The target is an SRPBCC domain-containing protein from Shewanella.

Target sequence: MKKIETQIQIDASLESVWDIFSDFKRYHEWNPFLTEIQGSLNEGEFLKIKVVLSNGKARFADPKVEKVIYGKEACFLAERGVLFTGKHYFIFEAISPVETRVIHGEIFSGVLPFFLWHKIEKVFTASFEEMNKALKLRAEKHT

Starting minibinder: GPSEAESKAFTAGLRAILIENGVDVEDAEESSYRLSNPSSDDSEEEVERRRGLRYILFFYTIAQQ

A model of the two together, with the target as the first chain:
């Protein structure tokens, strides 16, 4: 089991940050990593996500919404037997009425992350941080 | 964890699997799109096989970076 966890502090209310995060229809406007998401943020729903890697090429993922606590957290589960399990999670914490901490991570297991971890860790950490920065920029523009 | 040589050999194995199954590894975006859009005529077994190939392609692409 391997884990990546990043975080960022955003000078905006939790409600504002969550509203941007949960508005999948507008992801193409701001998110450099998850550039499109089709589906609903409801537990049990399968999403279709266009993932853009650092070389500019797109890949598609279809995780399930495993957990949603409105205004607090979301977890997307991608799994394929012994090859791969990825639990991609977001946690939103109000620091003050105008300050939000976003914790953004993923827990990996399976033969694919076992053999490819060094590259997975590097690519995903960078991608998570780019998404975090873009979310911050968009949220702070709308305050 | 695996050595650099073991990881490189594993990546070569992923490439071989993709090629054997008709996946164009040189056009990974189109291949990923095609693997994501099964035909209505596809059996359940074929859908699951294509889903597995999509994950293999996804991580193969990361290994090339």
């Amino acid at each position: 089991m391997k884990k990546i966890e990043t975080q960022i502090q955003i000078d905006a209310s939790l409600e504002s940050v969550w509203d941007i995060f949960s508005d999948f229809k507008r992801y193409h406007e701001w998110n450099p990593f998850l550039t499109e998401i089709q589906g609903s943020l409801n537990e049990g729903e399968f999403l279709k996500i266009k993932v853009v890697l650092s070389n500019g090429k797109a890949r598609f993922a279809d995780p399930k919404v495993e957990k949603v606590i409105y205004g607090k957290e979301a977890c997307f589960l991608a799994e394929r037997g012994v090859l791969f399990t990825g639990k991609h999670y977001f946690i939103f914490e109000a620091i003050s009425p105008v300050e939000t901490r976003v914790i953004h991570g993923e827990i990996f297991s399976g033969v694919l992350p076992f053999f490819l971890w060094h590259k997975i860790e590097k690519v995903f950490t960078a991608s998570f941080e780019e998404m975090n920065k873009a979310l911050k920029l968009r949220a702070e523009k709308h305050t | 964890g695996p050595s650099e040589a073991e990881s490189k050999a594993f990546t070569a194995g992923l490439r071989a699997i993709l090629i054997e199954n008709g996946v164009d590894v040189e056009d990974a975006e189109e291949s990923s799109y095609r693997l994501s859009n099964p035909s209505s005529d596809d059996s359940e077994e074929e859908v699951e096989r294509r889903r597995g190939l999509r994950y293999i392609l996804f991580f193969y692409t990361i290994a090339q970076q």

Every structure and binding effect described here is a computational prediction, not a measurement.

The first candidate was P2L/S7G/Y55A. In the starting design, which served as the reference, P2 rested on the target's F114 and F115, S7 hydrogen-bonded to the F115 backbone, and Y55 lay against the target's A78, R80 and F84. The mutations were predicted to reduce affinity. L2 lost F114, G7 made no lasting contact, and A55 no longer reached A78, so shrinking the ring may have loosened the fit.

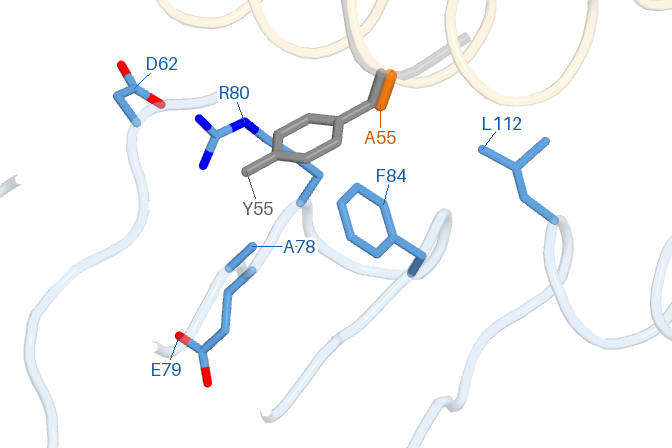
Y55A near the target's A78, R80 and F84, with the old side chain gray, the new one orange and target residues blue. In every panel, a dashed line is a polar contact in that particular model; the description keeps to bonds found in a majority of the models.

Next came S36Q/R51L/F59V. S36 grazed the target's K48 and F60, R51 paired with its D62 and the E79 backbone, and F59 sat among its F84, L112, L116 and I120. The prediction amounted to a setback. Q36 settled on F60, but L51 lost the polar bonds and V59 fell short of I120, probably underfilling that greasy pocket.

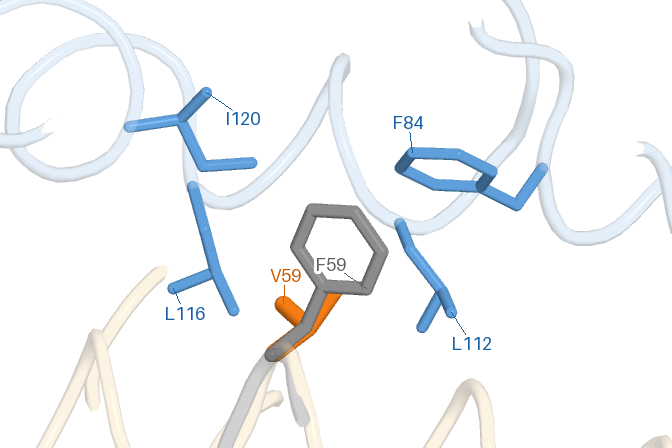
F59V with the target's F84, L112, L116 and I120.

E29K/R54Y/I56V replaced residues that touched the target's A58, formed a salt bridge with its D62 and leaned on its L83, respectively. This variant was expected to bind more weakly than the reference. None of the replacements made firm contact, and the binder's S32 lost its hold on the target's R59 and F60. The cost may have been cumulative.

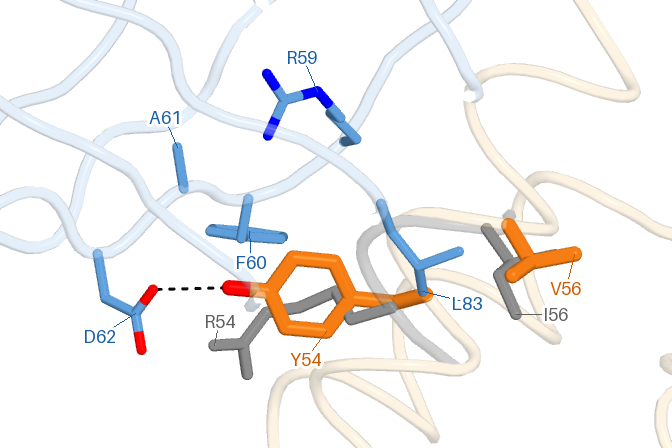
R54Y and I56V with the target's R59, F60, A61, D62 and L83.

F10V/R54L/F59D changed the D62 partner again, along with pocket residue F59 and F10, which covered the target's V111, L112, F115 and L116. Together they severely impaired predicted binding. No reliable complex emerged, though burying an aspartate among hydrophobic side chains would be a plausible cause.

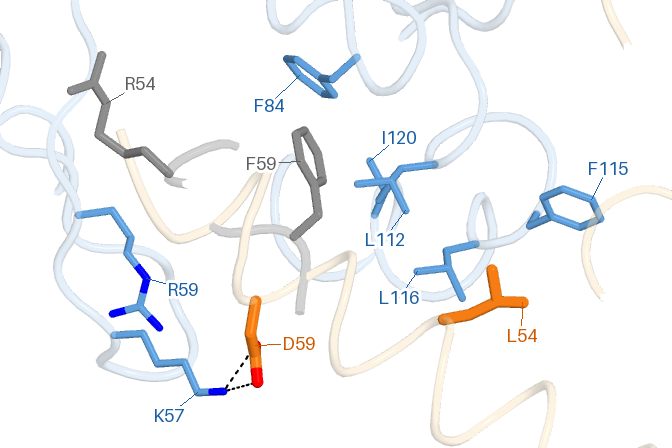
F59D and R54L with target residues including R59, F84, L112, L116 and I120.

In Y33V/I56S/I62R, the original residues met the target at F60, at L83, and at the cluster of L53, K119, I120 and F124, respectively. The result was a far worse predicted binder, with no trustworthy placement. Arginine seems a poor match for that largely nonpolar cluster, especially beside a lysine, but the other mutations also removed packing surface.

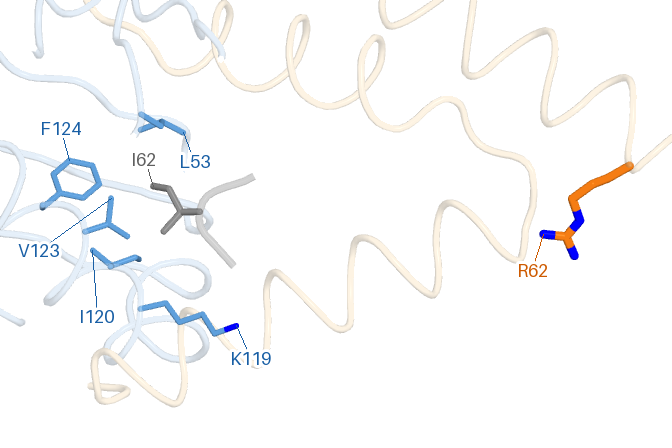
I62R, laid onto the reference's pose, with the target's L53, K119, I120, V123 and F124.

R51D/F59V/A63K revisited the R51 salt bridge and the F59 pocket, and added A63, which touched the target's L116 and bonded to K119 through its backbone. The computed effect was strongly affinity-reducing, and the binding mode was unresolved. Charge repulsion may have contributed, since D51 would face the target's D62 and K63 its K119.

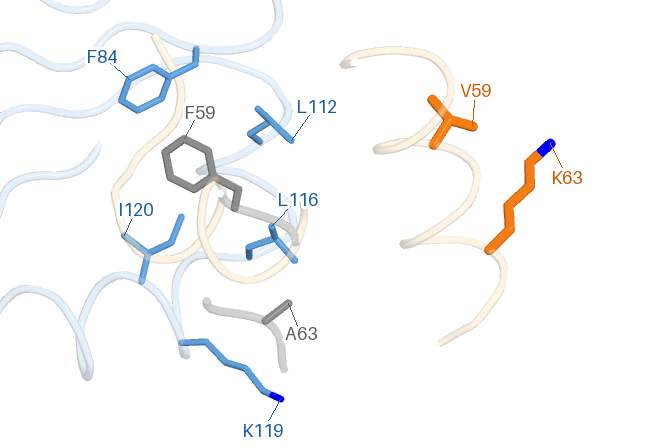
F59V and A63K, laid onto the reference's pose, with the target's F84, L112, L116, K119 and I120.

P2F/F10V/T61D altered both residues resting on the target's F115, plus T61, which lay against the target's R59 and hydrogen-bonded to it. In the model, this was a major setback. F2 kept proline's contacts and D61 formed a salt bridge with R59, but V10 lost V111 and L112. A new charge pair apparently could not make up for the lost hydrophobic cover.

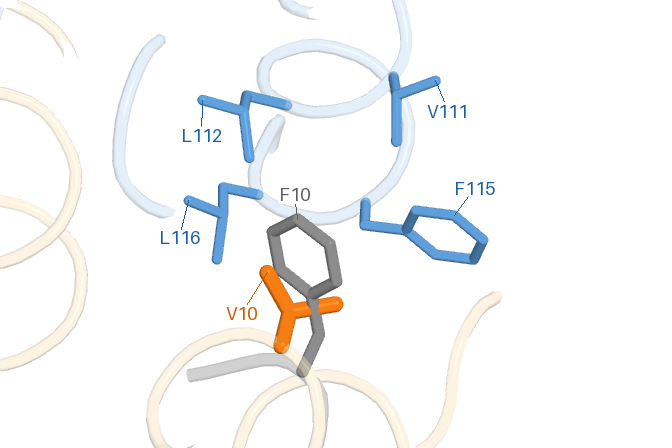
F10V with the target's V111, L112, F115 and L116.

S7W/E48N/Q65W involved S7, with its bond to the target's F115; E48, whose backbone bonded to the target's R80; and Q65, which only brushed the target's N55, K119 and V123. Binding was expected to be on par with the reference, which stayed in place. W7 moved to the target's H118 and K119, N48 kept the backbone bond, and W65 spread over the target's S54, N55 and V123. These peripheral sites seemed to accept bulk without rewarding it.

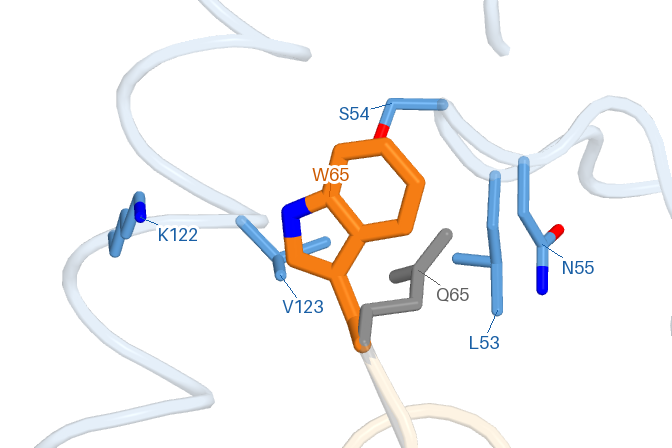
Q65W with the target's L53, S54, N55, K122 and V123.

The next candidate was S32V/R54A/F58I. S32 contacted the target's R59 and F60, R54 paired with its D62, and F58 lay against its V51, R59 and F124. Predicted binding hardly moved. V32 still met R59 and F60, but A54 lost the salt bridge and I58 kept only R59. New contacts from the binder's Y55 and L57 may have compensated, and the R54 charge looked dispensable.

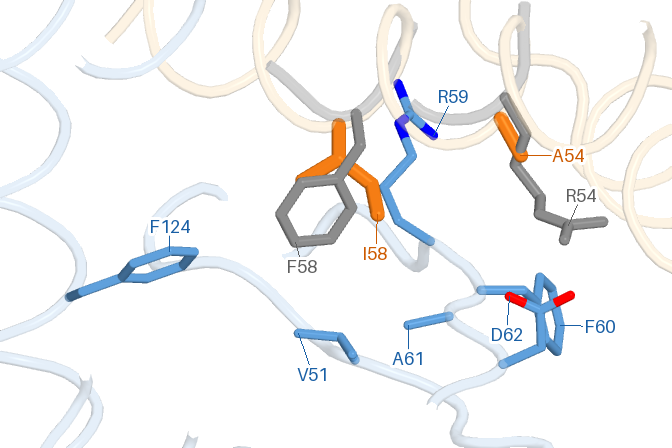
F58I and R54A with the target's V51, R59, F60, A61, D62 and F124.

E48D/R51N/F59L changed the residues bonded to the target's R80 and D62, together with the pocket phenylalanine. The prediction was essentially no change in binding. D48 added a salt bridge with R80, perhaps offsetting the bonds N51 gave up. Unlike valine, L59 still reached the target's I120, which suggested that a sufficiently long aliphatic side chain could serve here.

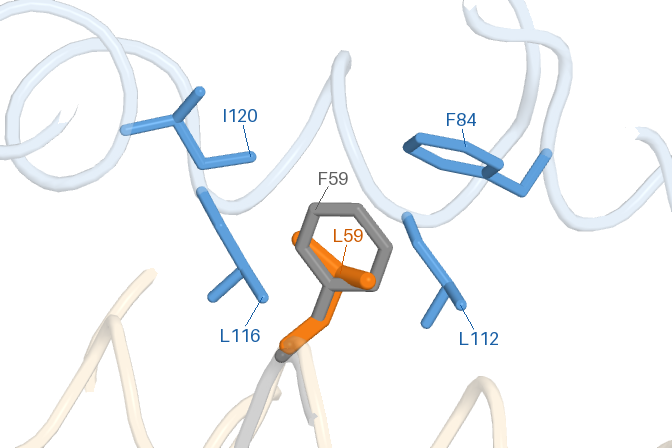
F59L with the target's F84, L112, L116 and I120.

P2V/F10V/Y33R returned to the pair on the target's F115 and included Y33, which rested on the target's F60. The combination was predicted to lower affinity. V2 and R33 kept their predecessors' partners, while V10 again lost the target's V111 and L112, making it the likeliest culprit.

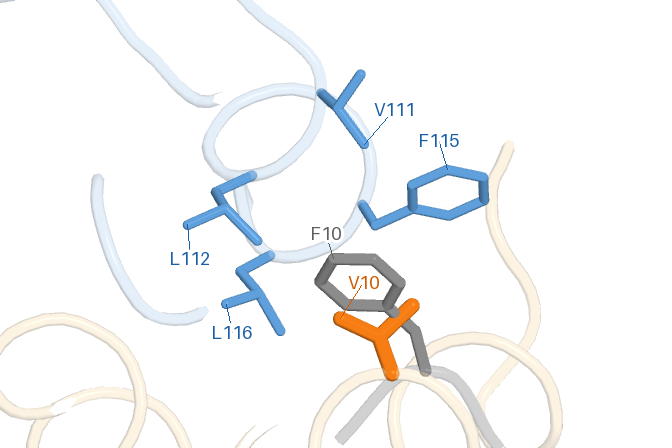
F10V with the target's V111, L112, F115 and L116.

P2A/E48Q/Q65M replaced the proline on the target's F114 and F115, the glutamate at its R80, and the loosely engaged terminal glutamine. Overall, the modelled change was neutral. A2 let go of F114, Q48 preserved the backbone bond, and M65 lay along the target's L53, S54, N55 and V123. Again the chain ends appeared forgiving.

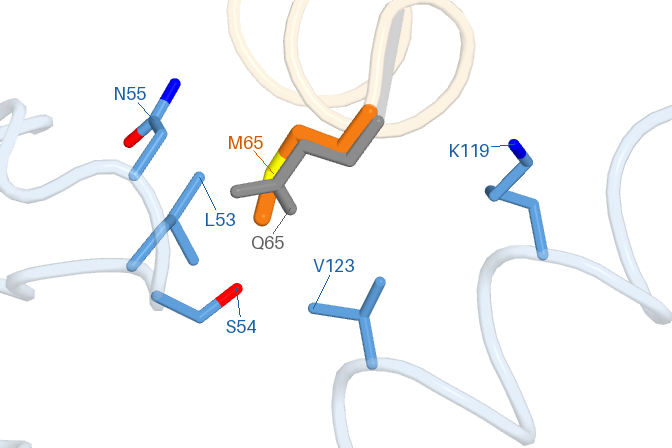
Q65M with the target's L53, S54, N55, K119 and V123.

In E29K/E48D/Y55F, the old residues touched the target's A58, its R80, and its A78, R80 and F84, respectively. The variant was expected to bind more strongly and became the reference, with all three mutations carried forward. K29 made only glancing contact, although its neighbors D27 and A28 gained backbone bonds to the target. D48 again bridged to R80, and F55 kept tyrosine's contacts while adding the target's E79. The site may prefer a ring without a hydroxyl, though Y55F was never tested alone.

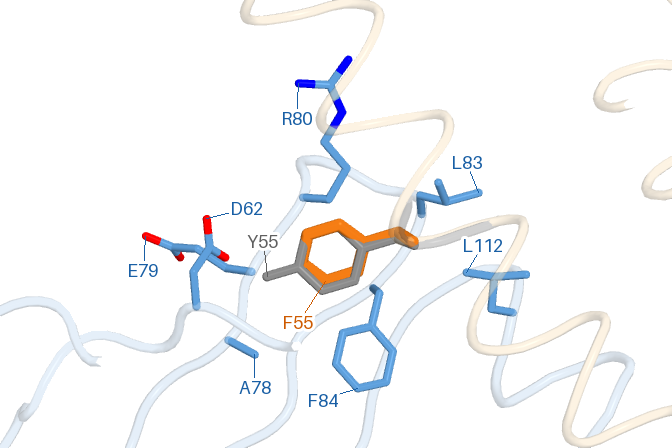
Y55F with target residues including A78, E79, R80 and F84.

F10S/A28V/G52E was built on this new reference. F10 covered the target's hydrophobic stretch around L112, A28 bonded backbone to backbone with its A58, and G52 skimmed its R80. The mutations badly impaired modelled binding. V28 kept the bond and E52 barely engaged, while S10 retained only the target's F115. As with valine, a small residue probably left too much of this surface bare.

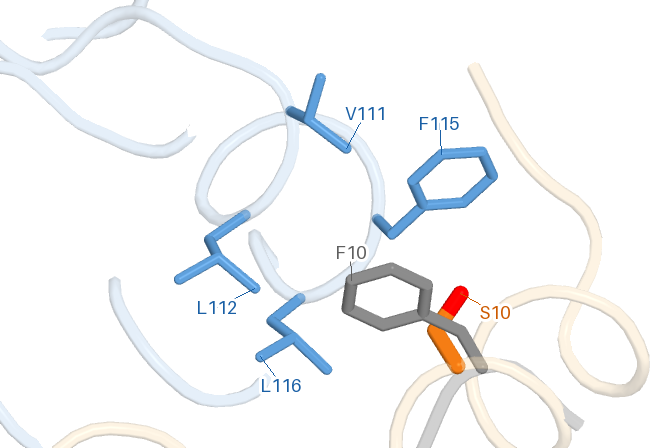
F10S with the target's V111, L112, F115 and L116.

Then came K29E/S36M/R54M. K29 grazed the target's A58 and R59, S36 had no stable partner, and R54 bonded to the target's D62 and F60 backbone. This gave a better predicted binder, and all three mutations passed into the reference. The restored E29 formed a salt bridge with the target's K50, and M36 stretched across its K48, F60, A61 and D62. M54 made little contact, and the backbone bonds from D27 and A28 disappeared. The methionine packing and the new charge pair presumably outweighed those losses.

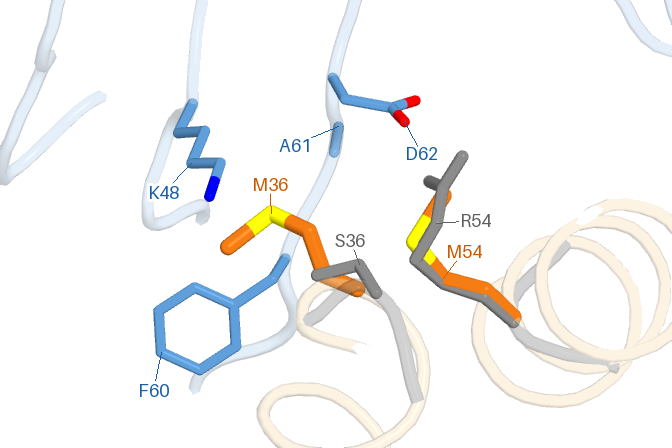
S36M and R54M with the target's K48, F60, A61 and D62.

Y33Q/F55L/F59L swapped out the aromatic rings on the target's F60, on its A78 to R80 stretch and F84, and in the pocket by its L112 and I120. The predicted loss of affinity was large, with no dependable structure for the complex. Since F59L had been tolerated earlier, suspicion fell on the other two mutations, or on losing several rings at once.

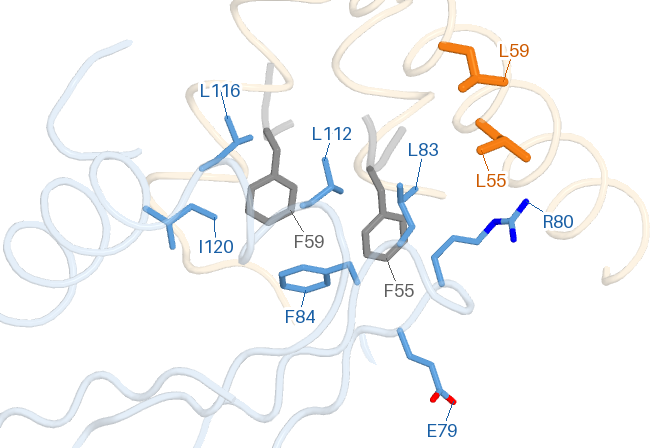
F55L and F59L, laid onto the reference's pose, with target residues including R80, F84, L112 and I120.

In R49E/I56W/T61E, R49 had only brushed the target's R80, I56 had leaned on its L83, and T61 had bonded to its R59. The computed outcome was a severe setback, and the binder could not be placed convincingly. Tryptophan may have been too bulky beside L83, but there were no contacts to confirm this.

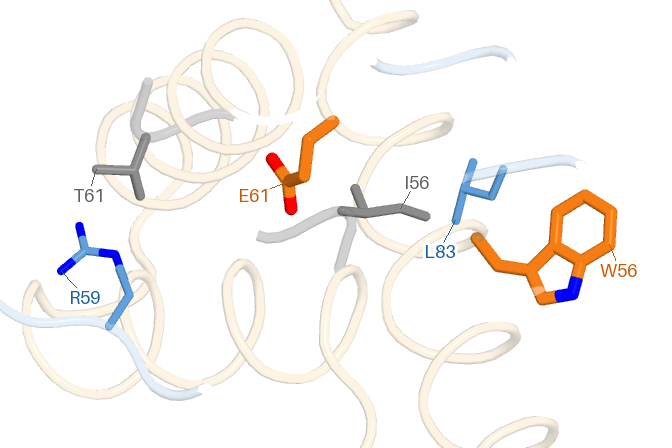
T61E and I56W, laid onto the reference's pose, with the target's R59 and L83.

P2R/L14Q/Y33M replaced residues resting on the target's F114 and F115, its L112, and its F60, respectively. Binding was expected to be far weaker than the reference's, again without a credible complex. Putting charged and polar groups against a hydrophobic surface may have hurt, as may the loss of the ring at position 33.

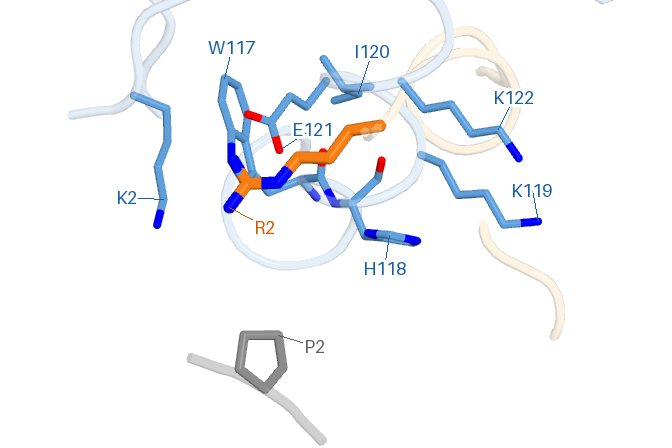
P2R, laid onto the reference's pose, with target residues including W117, H118, K119 and K122.

The best design overall was the one produced by K29E/S36M/R54M. It differed from the start by S36M/E48D/R54M/Y55F and was predicted to bind far better, with a confidently modelled interface.

Final sequence: GPSEAESKAFTAGLRAILIENGVDVEDAEESSYRLMNPSSDDSEEEVDRRRGLMFILFFYTIAQQ

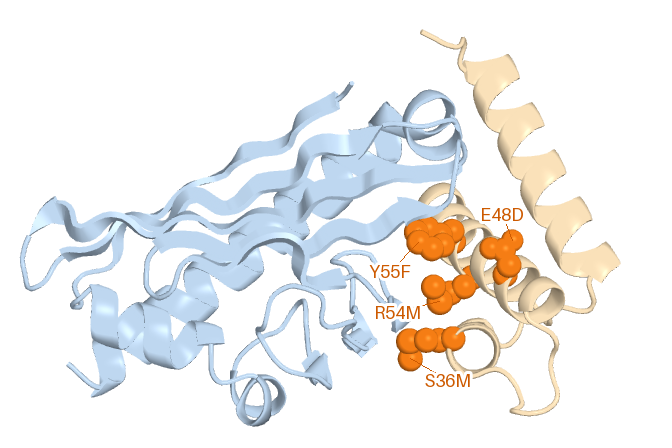
The final complex, with the target pale blue, the binder pale orange and the side chains that differ from the start as orange spheres.

For this target, the predictions favored a hydrophobic core, although mutations always came in groups, so individual roles are inferred. The binder's F10, L14, F59 and I62 covered the target's helical surface from V111 to F124. Position 10 appeared to need a large nonpolar side chain, and position 59 phenylalanine or possibly leucine. An aromatic ring at 55, by the target's R80 and F84, was favored, and every candidate that replaced Y33 or I56 fared worse.

Around that core, the best design placed methionine at 36 over the target's F60, and acidic residues at 29 and 48 facing its K50 and R80. The arginine at 54 was expendable, and positions 7 and 65 tolerated bulk. The predictions argued against shrinking the core side chains, putting charges into the hydrophobic surface, swapping T61 for an acid, or setting an acid at 51 opposite the target's D62.